# An antibody Fv against a bacterial DUF5615 domain-containing protein

The target is a DUF5615 domain-containing protein from bacteria, and the sequence shown may be just one domain of it. The binder is an antibody Fv, made of the variable domains of a heavy chain (HC) and a light chain (LC). Every structure here is computed, and every statement about binding is inferred from those models, with nothing measured.

Target: MTIRLYLDEDVRPLLATVLRSRGYDVLTAAEAGRTGEPDLNQLEYAASEGRAFVTHNIRDFQRLAKEYGQQGLRHGGIVFAPQMPFKDLLRLTLRMLSQVGEEAFQDRVEWLTRFHG

Starting design: VH: EVQLQESGPSLVKPSQTLSLTCSVTGDSIEYYGWSWIRKFPGNKLEYMGYITYNGGTNYHPSLKSRISITRDTSKNQYYLQLNSVTTEDTATYYCARNLGRYWGQGTSVTVSS VL: DIVLTQSPATLSVTPGDSVSLSCRASQSVYSDLHWYQQKSHESPRLLIKYASQLVSGIPSRFSGSGSGTDFTLSINSVETEDFGMYFCQQSFDDSYTFGGGTKLEIK

Predicted structure:
């Protein structure tokens, strides 16, 4: 079972387009009508959908991920992605999707850069 | 909140190197892309280049032979060097976080003899 | 290089008018097109990201549309604080090219 993604509003929409053309299930904050919502609401929504949350907003979501873990709350995974050229963003995301299944990714907090090859 | 501030000389002579510093507060420069943009007299904007989270750089092709963007993560600063300046390099220089959500206030640089 | 052509170069309007500013790319940039406002003596201000996403804190009278090569910034009922320069910028490739700008001025 492949990880389903929820992309934060500042993650490049082209990533969703390319990933979907390859058969992956990807939703963006813009497509969900949630642009501008508080960071906690974004994480809660992704978790309620069973989607891994991909964000460039590292500082704020590191804090929220820690709070989630301390409270025993469940989520579909959180992926911290530094801002990078699209080729790197796509390559690393595809590697993550090929290396980890959805069940194993639940409650994980990962740096996208861990998936360098 | 995230703030950027440019600093450097306001006057540079032709053929010299223009050196500018962007000081960043409110977040770590390690996690983002950081750019230099300039506005010419006549209100034209030019994207000069950027430095990425891992120190990789990308430059506007017309500047590639004389531009360098570097950073010092321990100081939370990044830098512009533009070699062999001419009067055509007279502009207001801005530092910014990609994608343009946060900008410095700009610094005016005049190149003249 | 991707060239962004903005039109018109200057647009003279009366407060309360609704206007549209055009940006055309020399090749498809998909939705990787952003709109900025720059008033005199200020830094550029991001209005619209990814063609149509209104940035938090920007008035709802601003909107963006388009994809591929043709993009539009619309201002519904121009206010006096809206006068200034408007730029489009593409982020599809790493050149991050700006358009030449449209000046919005009081008639």
């Amino acid at each position: 079972m492949t990880i389903r993604l929820y992309l934060d509003e500042d993650v490049r929409p082209l990533l969703a387009t390319v990933l979907r053309s390859r058969g992956y299930d990807v939703l963006t904050a813009a497509e969900a009508g949630r642009t501008g919502e508080p960071d906690l609401n974004q994480l809660e929504y992704a978790a309620s959908e069973g989607r891994a949350f991909v964000t460039h907003n590292i500082r704020d979501f590191q804090r929220l991920a820690k709070e989630y873990g301390q409270q025993g709350l469940r989520h579909g995974g959180i992926v911290f992605a530094p801002q990078m050229p699209f080729k790197d963003l796509l390559r690393l995301t595809l590697r993550m999707l090929s290396q980890v299944g959805e069940e194993a990714f639940q409650d994980r907090v990962e740096w996208l850069t861990r998936f360098h090859g | 909140e995230v703030q950027l501030q440019e600093s450097g000389p306001s006057l540079v002579k032709p053929s010299q190197t223009l050196s500018l510093t962007c000081s960043v507060t409110g977040d770590s420069i390690e996690y983002y892309g950081w750019s230099w943009i300039r506005k010419f007299p006549g209100n034209k904007l030019e994207y000069m280049g950027y430095i990425t989270y891992n120190g990789g750089t990308n430059y506007h092709p017309s500047l590639k032979s004389r531009i360098s963007i570097t950073r010092d993560t321990s100081k939370n600063q990044y830098y512009l060097q533009l070699n062999s300046v001419t009067t055509e390099d007279t502009a207001t220089y801005y530092c910014a976080r990609n994608l343009g959500r946060y900008w410095g206030q700009g610094t005016s640089v005049t190149v003249s003899s | 290089d991707i060239v962004l052509t903005q039109s018109p170069a200057t647009l003279s309007v009366t407060p309360g008018d609704s206007v549209s500013l055009s940006c055309r790319a020399s090749q498809s940039v998909y939705s990787d097109l952003h709109w900025y406002q720059q008033k005199s003596h200020e830094s550029p201000r991001l209005l619209i990201k990814y063609a149509s996403q209104l940035v938090s804190g920007i008035p709802s009278r601003f909107s963006g549309s388009g994809s591929g090569t043709d993009f539009t910034l619309s201002i519904n009922s121009v206010e006096t604080e809206d006068f200034g320069m408007y730029f489009c910028q593409q982020s599809f490739d790493d050149s991050y090219t700006f358009g030449g700008g449209t000046k919005l001025e009081i008639k």

Residues are numbered sequentially along each chain, without an antibody numbering scheme. Binder residues carry HC or LC, and residues without a prefix belong to the target.

The heavy chain sits mainly on the target loop from P82 to P85. The backbones of HC Y31, HC G33 and HC N98 hydrogen-bond to Q83, and HC Y32 lies against it. HC Y53 rests on P82, M84 and T113, HC Y31 covers I58 and W111, and the backbone of HC G26 reaches R59.

The light chain faces the stretch from E9 to L14. LC K49 forms salt bridges with E9 and D10, while R12 pairs with LC D32 and hydrogen-bonds to the backbones of LC S91 and LC F92. LC Y50 lies over R12 and P13, and LC Y30 and LC F92 meet L14.

Each mutant is compared with the baseline, the best design up to that point, beginning with this one.

## 1. HC D27N

HC D27, in CDR-H1, only grazes R59 on a target helix. Asparagine keeps nearly the same shape and removes the negative charge.

The mutation is expected to hurt badly, and the baseline stands. The mutant has no reliable modelled pose, so its contacts cannot be read. Attraction between the aspartate and the arginine may count for more than their slight contact suggests, since charges act over a distance.

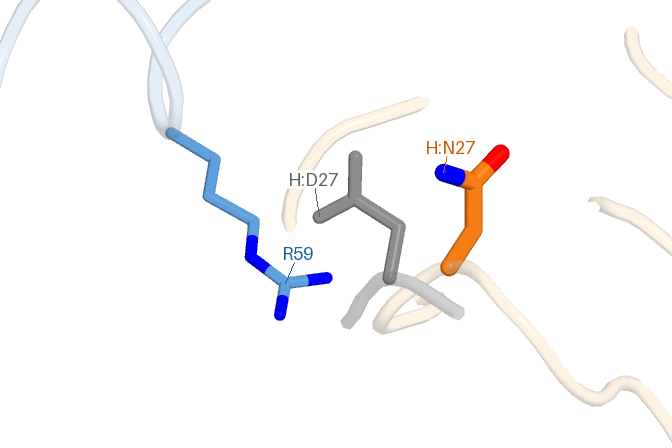
HC D27N near R59, overlaid on the baseline pose, with the old side chain in gray, the new one in orange and the target in blue. Each close-up shows one of several predicted models, with close polar atoms joined by dashes; some don't hold up in repeat predictions, and the text doesn't count them.

## 2. HC and LC as at the start, with LC Y50L

LC Y50, in CDR-L2, lies against R12 and P13. Leucine offers a branched hydrocarbon in place of the aromatic ring and its hydroxyl.

This is expected to hurt severely, and the tyrosine stays. No trustworthy placement on the target emerges. A flat ring is well suited to both arginine and proline, and leucine probably cannot supply the same surface.

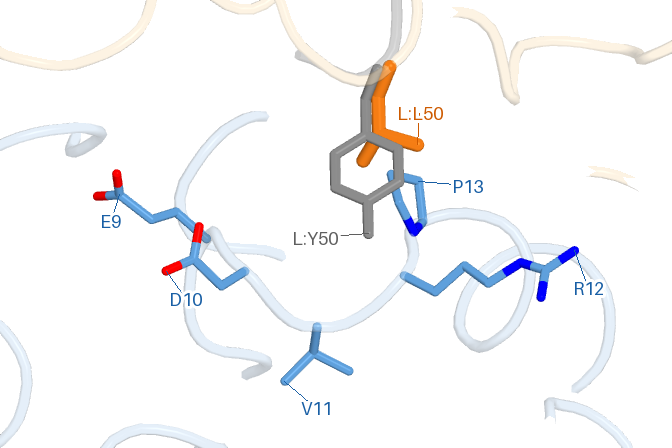
LC Y50L overlaid on the baseline pose, beside target residues E9 to P13.

## 3. LC S91N

LC S91, in CDR-L3, hydrogen-bonds to R12 through its backbone. The mutation exchanges a small hydroxyl side chain for a longer amide.

Asparagine is expected to help, and the mutant becomes the baseline. LC N91 makes the same backbone bond and shows no new target contact. The contacts therefore leave the gain unexplained, although the amide might steady the loop that receives R12.

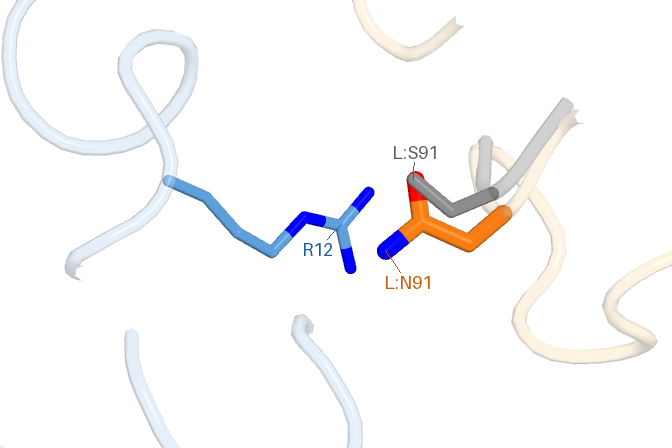
LC S91N and target residue R12.

## 4. LC Y30H

LC Y30, in CDR-L1, rests on the helical residue L14. Histidine is also aromatic, but smaller and more polar.

The change is expected to help, so it joins LC S91N in the baseline. LC H30 still lies against L14. The smaller ring seems sufficient to cover the leucine, but the unchanged contact does not reveal why it is preferred.

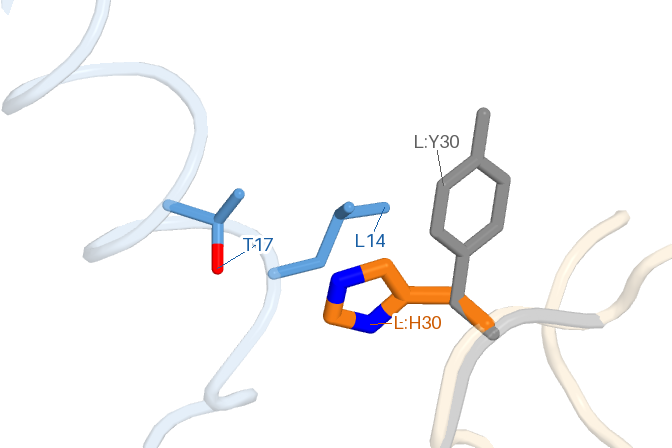
LC Y30H with target residues L14 and T17.

## 5. LC D94Y

In the current baseline, LC D94 of CDR-L3 forms a salt bridge with R12, touches P85 and hydrogen-bonds to the backbone of F86. Tyrosine replaces this short acid with a large neutral ring.

The mutation is expected to hurt a great deal and is dropped. LC Y94 lies against P85 and K87, without the aspartate's polar bonds, and LC Y50 gains contact with D10. Elsewhere, HC G33 and HC T52 lose their hydrogen bonds to Q83, and LC F92 loses its bond to R12. Losses on both chains suggest that the bulky ring shifts the whole fit, beyond any cost of removing the charge.

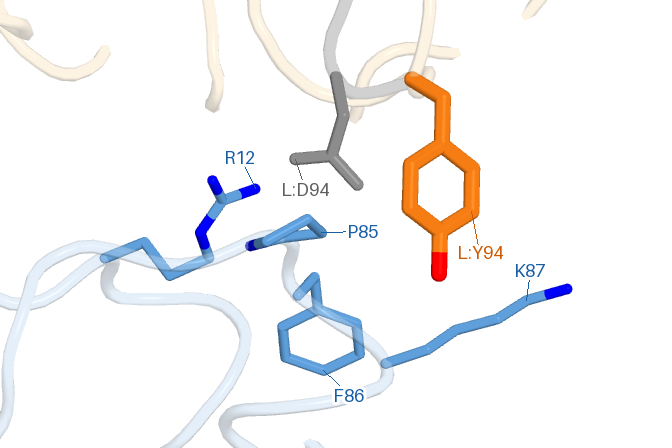
LC D94Y among target residues R12, P85, F86 and K87.

## 6. LC K49S

LC K49 is a framework residue just before CDR-L2. It lies along E9 and forms salt bridges with E9 and D10. Serine is short and uncharged.

Here the change is expected to hurt heavily, and lysine is retained. The model cannot place the mutant with confidence. The likely cause is that serine can neither reach the acidic pair nor balance its charge. A framework position can evidently be a working part of the binding site.

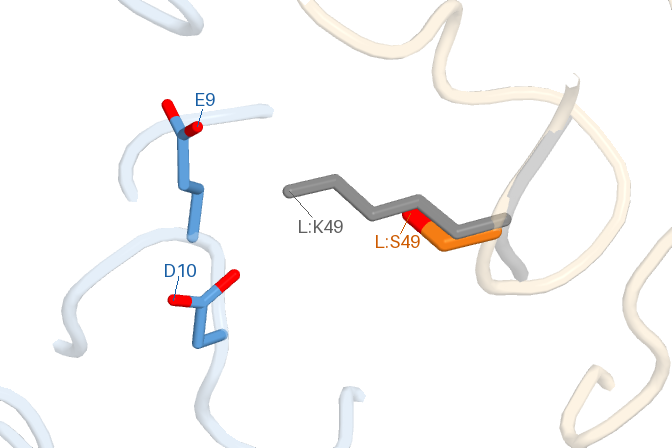
LC K49S facing target residues E9 and D10.

## 7. HC D27N

The aspartate that brushes R59 is again changed to asparagine, now in a baseline carrying LC Y30H + LC S91N.

It is expected to hurt, though by less than before, and the baseline is unchanged. HC N27 holds no lasting contact with the target, and on the other chain LC Y50 loses a hydrogen bond to the backbone of D10. The same direction in both backgrounds supports the inference that a negative charge near R59 is useful.

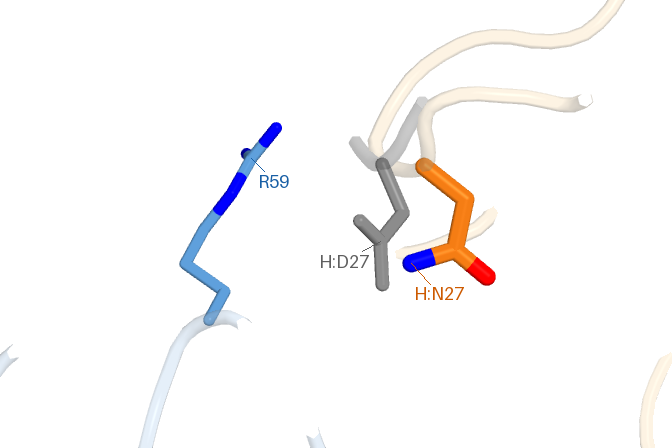
HC D27N and target residue R59.

## 8. HC Y50F

HC Y50, in CDR-H2, makes only marginal contact with P85. It is a different residue from LC Y50. Phenylalanine keeps the ring and removes just the hydroxyl.

Removing it is expected to hurt sharply, so the mutant is set aside. HC F50 has no persistent target contact. HC T52 loses its bond to the Q83 backbone, and R12 loses both its hydrogen bond with LC F92 and its salt bridge with LC D94, although LC Y50 gains contact with D10. The hydroxyl may help organize the neighboring binder loops, which would explain effects so far from its own slight contact.

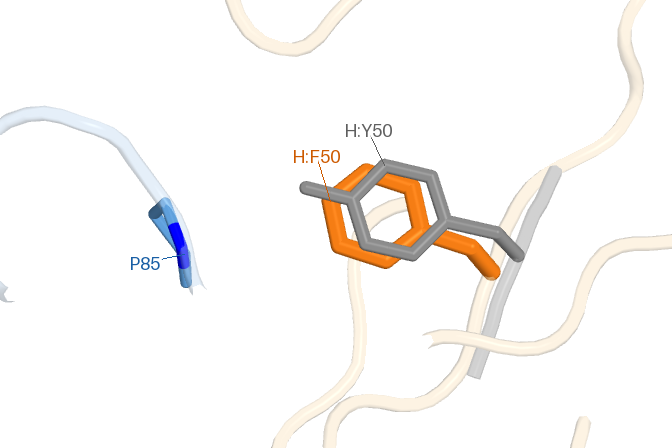
HC Y50F next to target residue P85.

## 9. LC Y50A

LC Y50 now hydrogen-bonds to the backbone of D10 as well as covering R12 and P13. Alanine cuts it back to a methyl group.

The truncation is expected to hurt greatly and is not kept. As with leucine, no dependable pose is found. Both replacements lack the ring and the hydroxyl, so the results point to the value of tyrosine without separating those features.

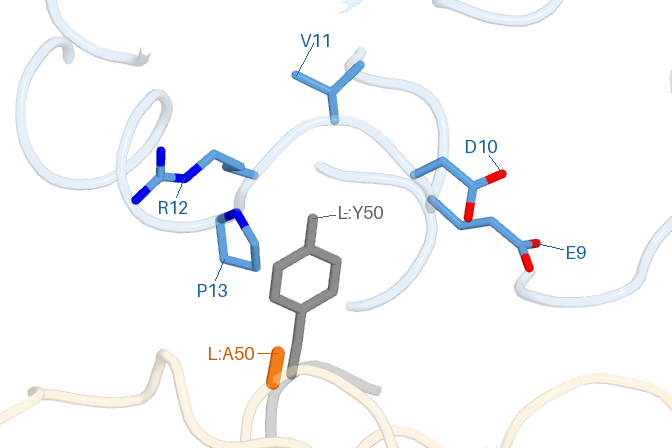
LC Y50A overlaid on the baseline pose, beside target residues E9 to P13.

## 10. HC Y50T

The tyrosine at the edge of P85 becomes threonine, which has a hydroxyl but holds it close to the backbone.

Threonine is expected to hurt by a wide margin, leaving the baseline in place. HC T50 makes no stable contact with the target, and HC G33, HC T52 and HC N98 all lose their hydrogen bonds to Q83. Neither the ring alone nor a short hydroxyl side chain substitutes for tyrosine. The position probably needs a hydroxyl held at the ring's full reach to support the site around Q83.

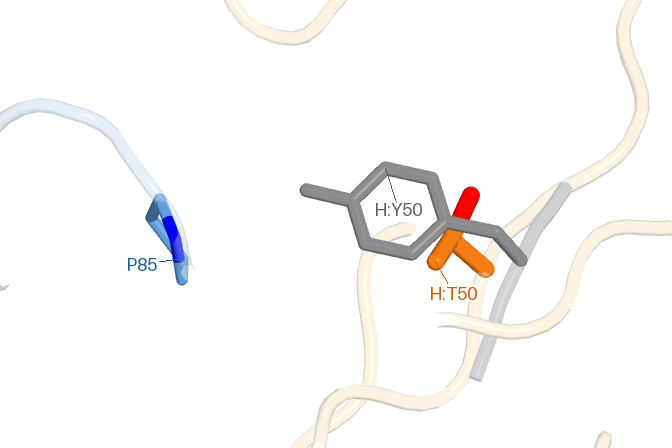
HC Y50T next to target residue P85.

## 11. HC G33I

HC G33, in CDR-H1, hydrogen-bonds to Q83 through its backbone. Isoleucine adds a branched nonpolar side chain where there was none.

The addition is expected to help, and it enters the baseline. HC I33 keeps the backbone bond and now presses against Q83 and M84, probably filling space that glycine left open. Meanwhile LC D94 loses its contacts with R12, P85 and F86. Those contacts are apparently dispensable in this design, which strengthens the suspicion that bulk was part of the trouble with LC D94Y.

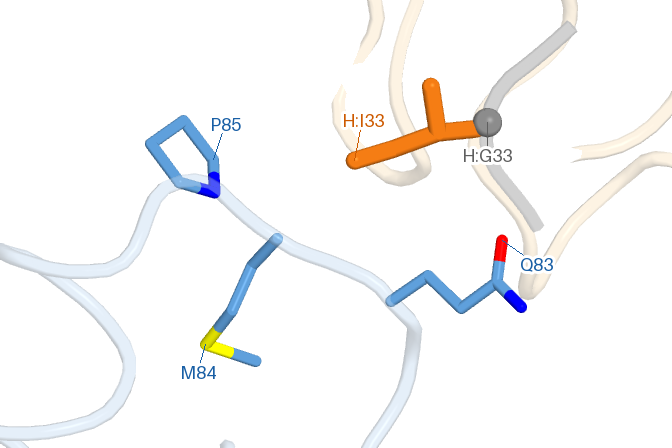
HC G33I with target residues Q83, M84 and P85.

## 12. HC T52Y

HC T52, in CDR-H2, hydrogen-bonds to the backbone of Q83. Tyrosine puts a much larger side chain in its place.

The exchange is expected to make little difference, and threonine remains. HC Y52 gives up the hydrogen bond and lies against M84 and P85. The added nonpolar contact may roughly repay the lost bond.

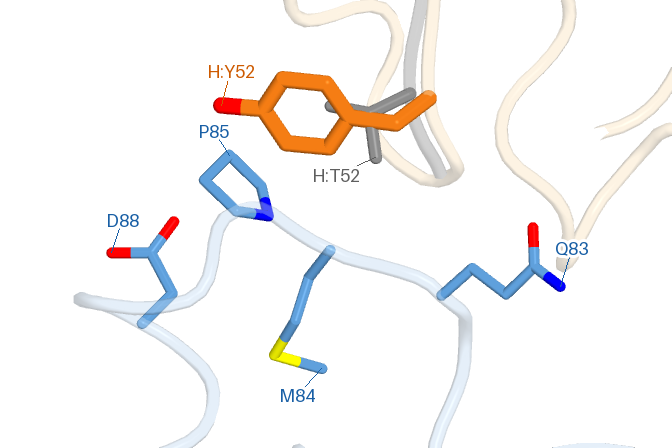
HC T52Y with target residues Q83, M84, P85 and D88.

## 13. HC I33Q

HC I33 bonds to Q83 through its backbone and fits against Q83 and M84. Glutamine is longer and ends in a polar amide.

Predicted binding stays about level, so the baseline keeps isoleucine. HC Q33 reproduces both the backbone bond and the packing. This suggests that occupying the space matters more than being strictly hydrophobic.

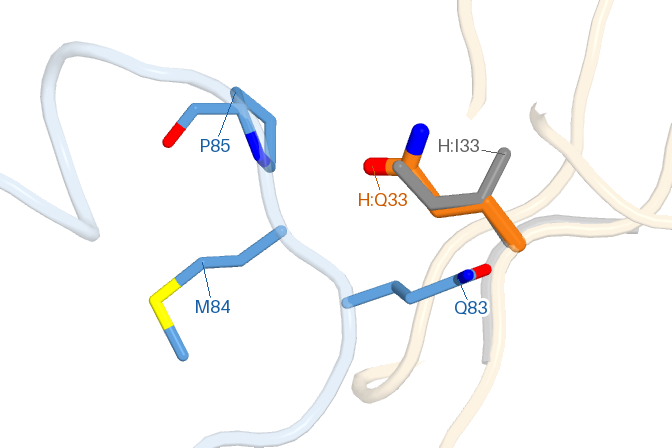
HC I33Q with target residues Q83, M84 and P85.

## 14. HC I33M

The same isoleucine, lying against Q83 and M84, is changed to the unbranched and flexible methionine.

This is expected neither to help nor to hurt appreciably, and isoleucine again stays. HC M33 makes the same contacts. With isoleucine, glutamine and methionine faring alike, the gain over glycine probably comes from having a medium-sized side chain, with its exact shape secondary.

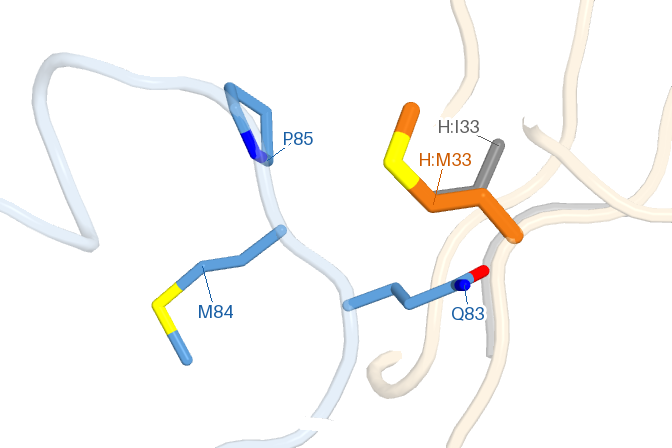
HC I33M with target residues Q83, M84 and P85.

## 15. LC Y50K

LC Y50 lies against D10, R12 and P13 and hydrogen-bonds to the D10 backbone. Lysine brings a flexible chain and a positive charge between the acidic pair and the arginine.

The mutation is expected to hurt substantially and is discarded. LC K50 retains only the contact with P13 and forms no salt bridge to the nearby acids. Packing is also lost between LC K49 and E9, LC H30 and L14, and HC D27 and R59. Repulsion from R12 or LC K49 may contribute, but the neutral replacements also fared poorly, so the missing tyrosine side chain is the likelier common cause.

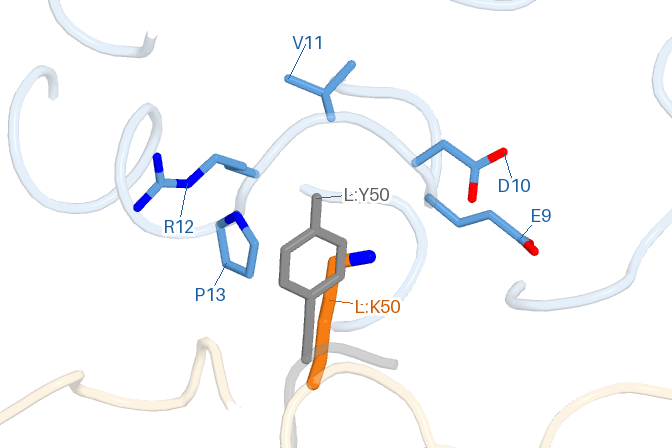
LC Y50K beside target residues E9 to P13.

## The resulting design

The best design overall is mutant 11, which carries HC G33I + LC Y30H + LC S91N. It is predicted to bind far better than the starting design, and its interface is modelled with confidence.

Final design: VH: EVQLQESGPSLVKPSQTLSLTCSVTGDSIEYYIWSWIRKFPGNKLEYMGYITYNGGTNYHPSLKSRISITRDTSKNQYYLQLNSVTTEDTATYYCARNLGRYWGQGTSVTVSS VL: DIVLTQSPATLSVTPGDSVSLSCRASQSVHSDLHWYQQKSHESPRLLIKYASQLVSGIPSRFSGSGSGTDFTLSINSVETEDFGMYFCQQNFDDSYTFGGGTKLEIK

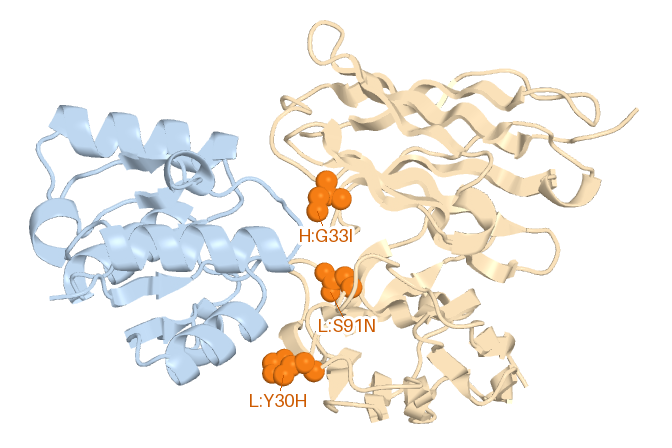
The whole final complex, with the target in pale blue, the binder in pale orange and the side chains that differ from the start as orange spheres.

## What this target wants from a binder

The predictions favor a binder that holds the stretch from E9 to L14 and the loop around Q83 together. On the first, they favor a positive charge at LC 49 for E9 and D10, and tyrosine at LC 50 across D10, R12 and P13. R12 is met by LC D32 and the backbones of LC 91 and LC 92. Asparagine at LC 91 and histidine at LC 30 are preferred to the starting residues, for reasons the contacts do not show.

Around Q83, the models favor preserving the backbone hydrogen bonds and filling HC 33 with isoleucine, glutamine or methionine. HC 52 accepts either threonine's hydrogen bond or tyrosine's packing. HC Y31, HC Y32 and HC Y53 provide aromatic contact in both the starting and final designs, though none was varied.

The predictions disfavor removing the charge at LC 49 or HC 27, replacing the tyrosine at position 50 of either chain, and putting a bulky ring at LC 94. Slight contact is a poor guide to what can be changed here, since HC D27 and HC Y50 make little, yet every replacement tried is expected to hurt.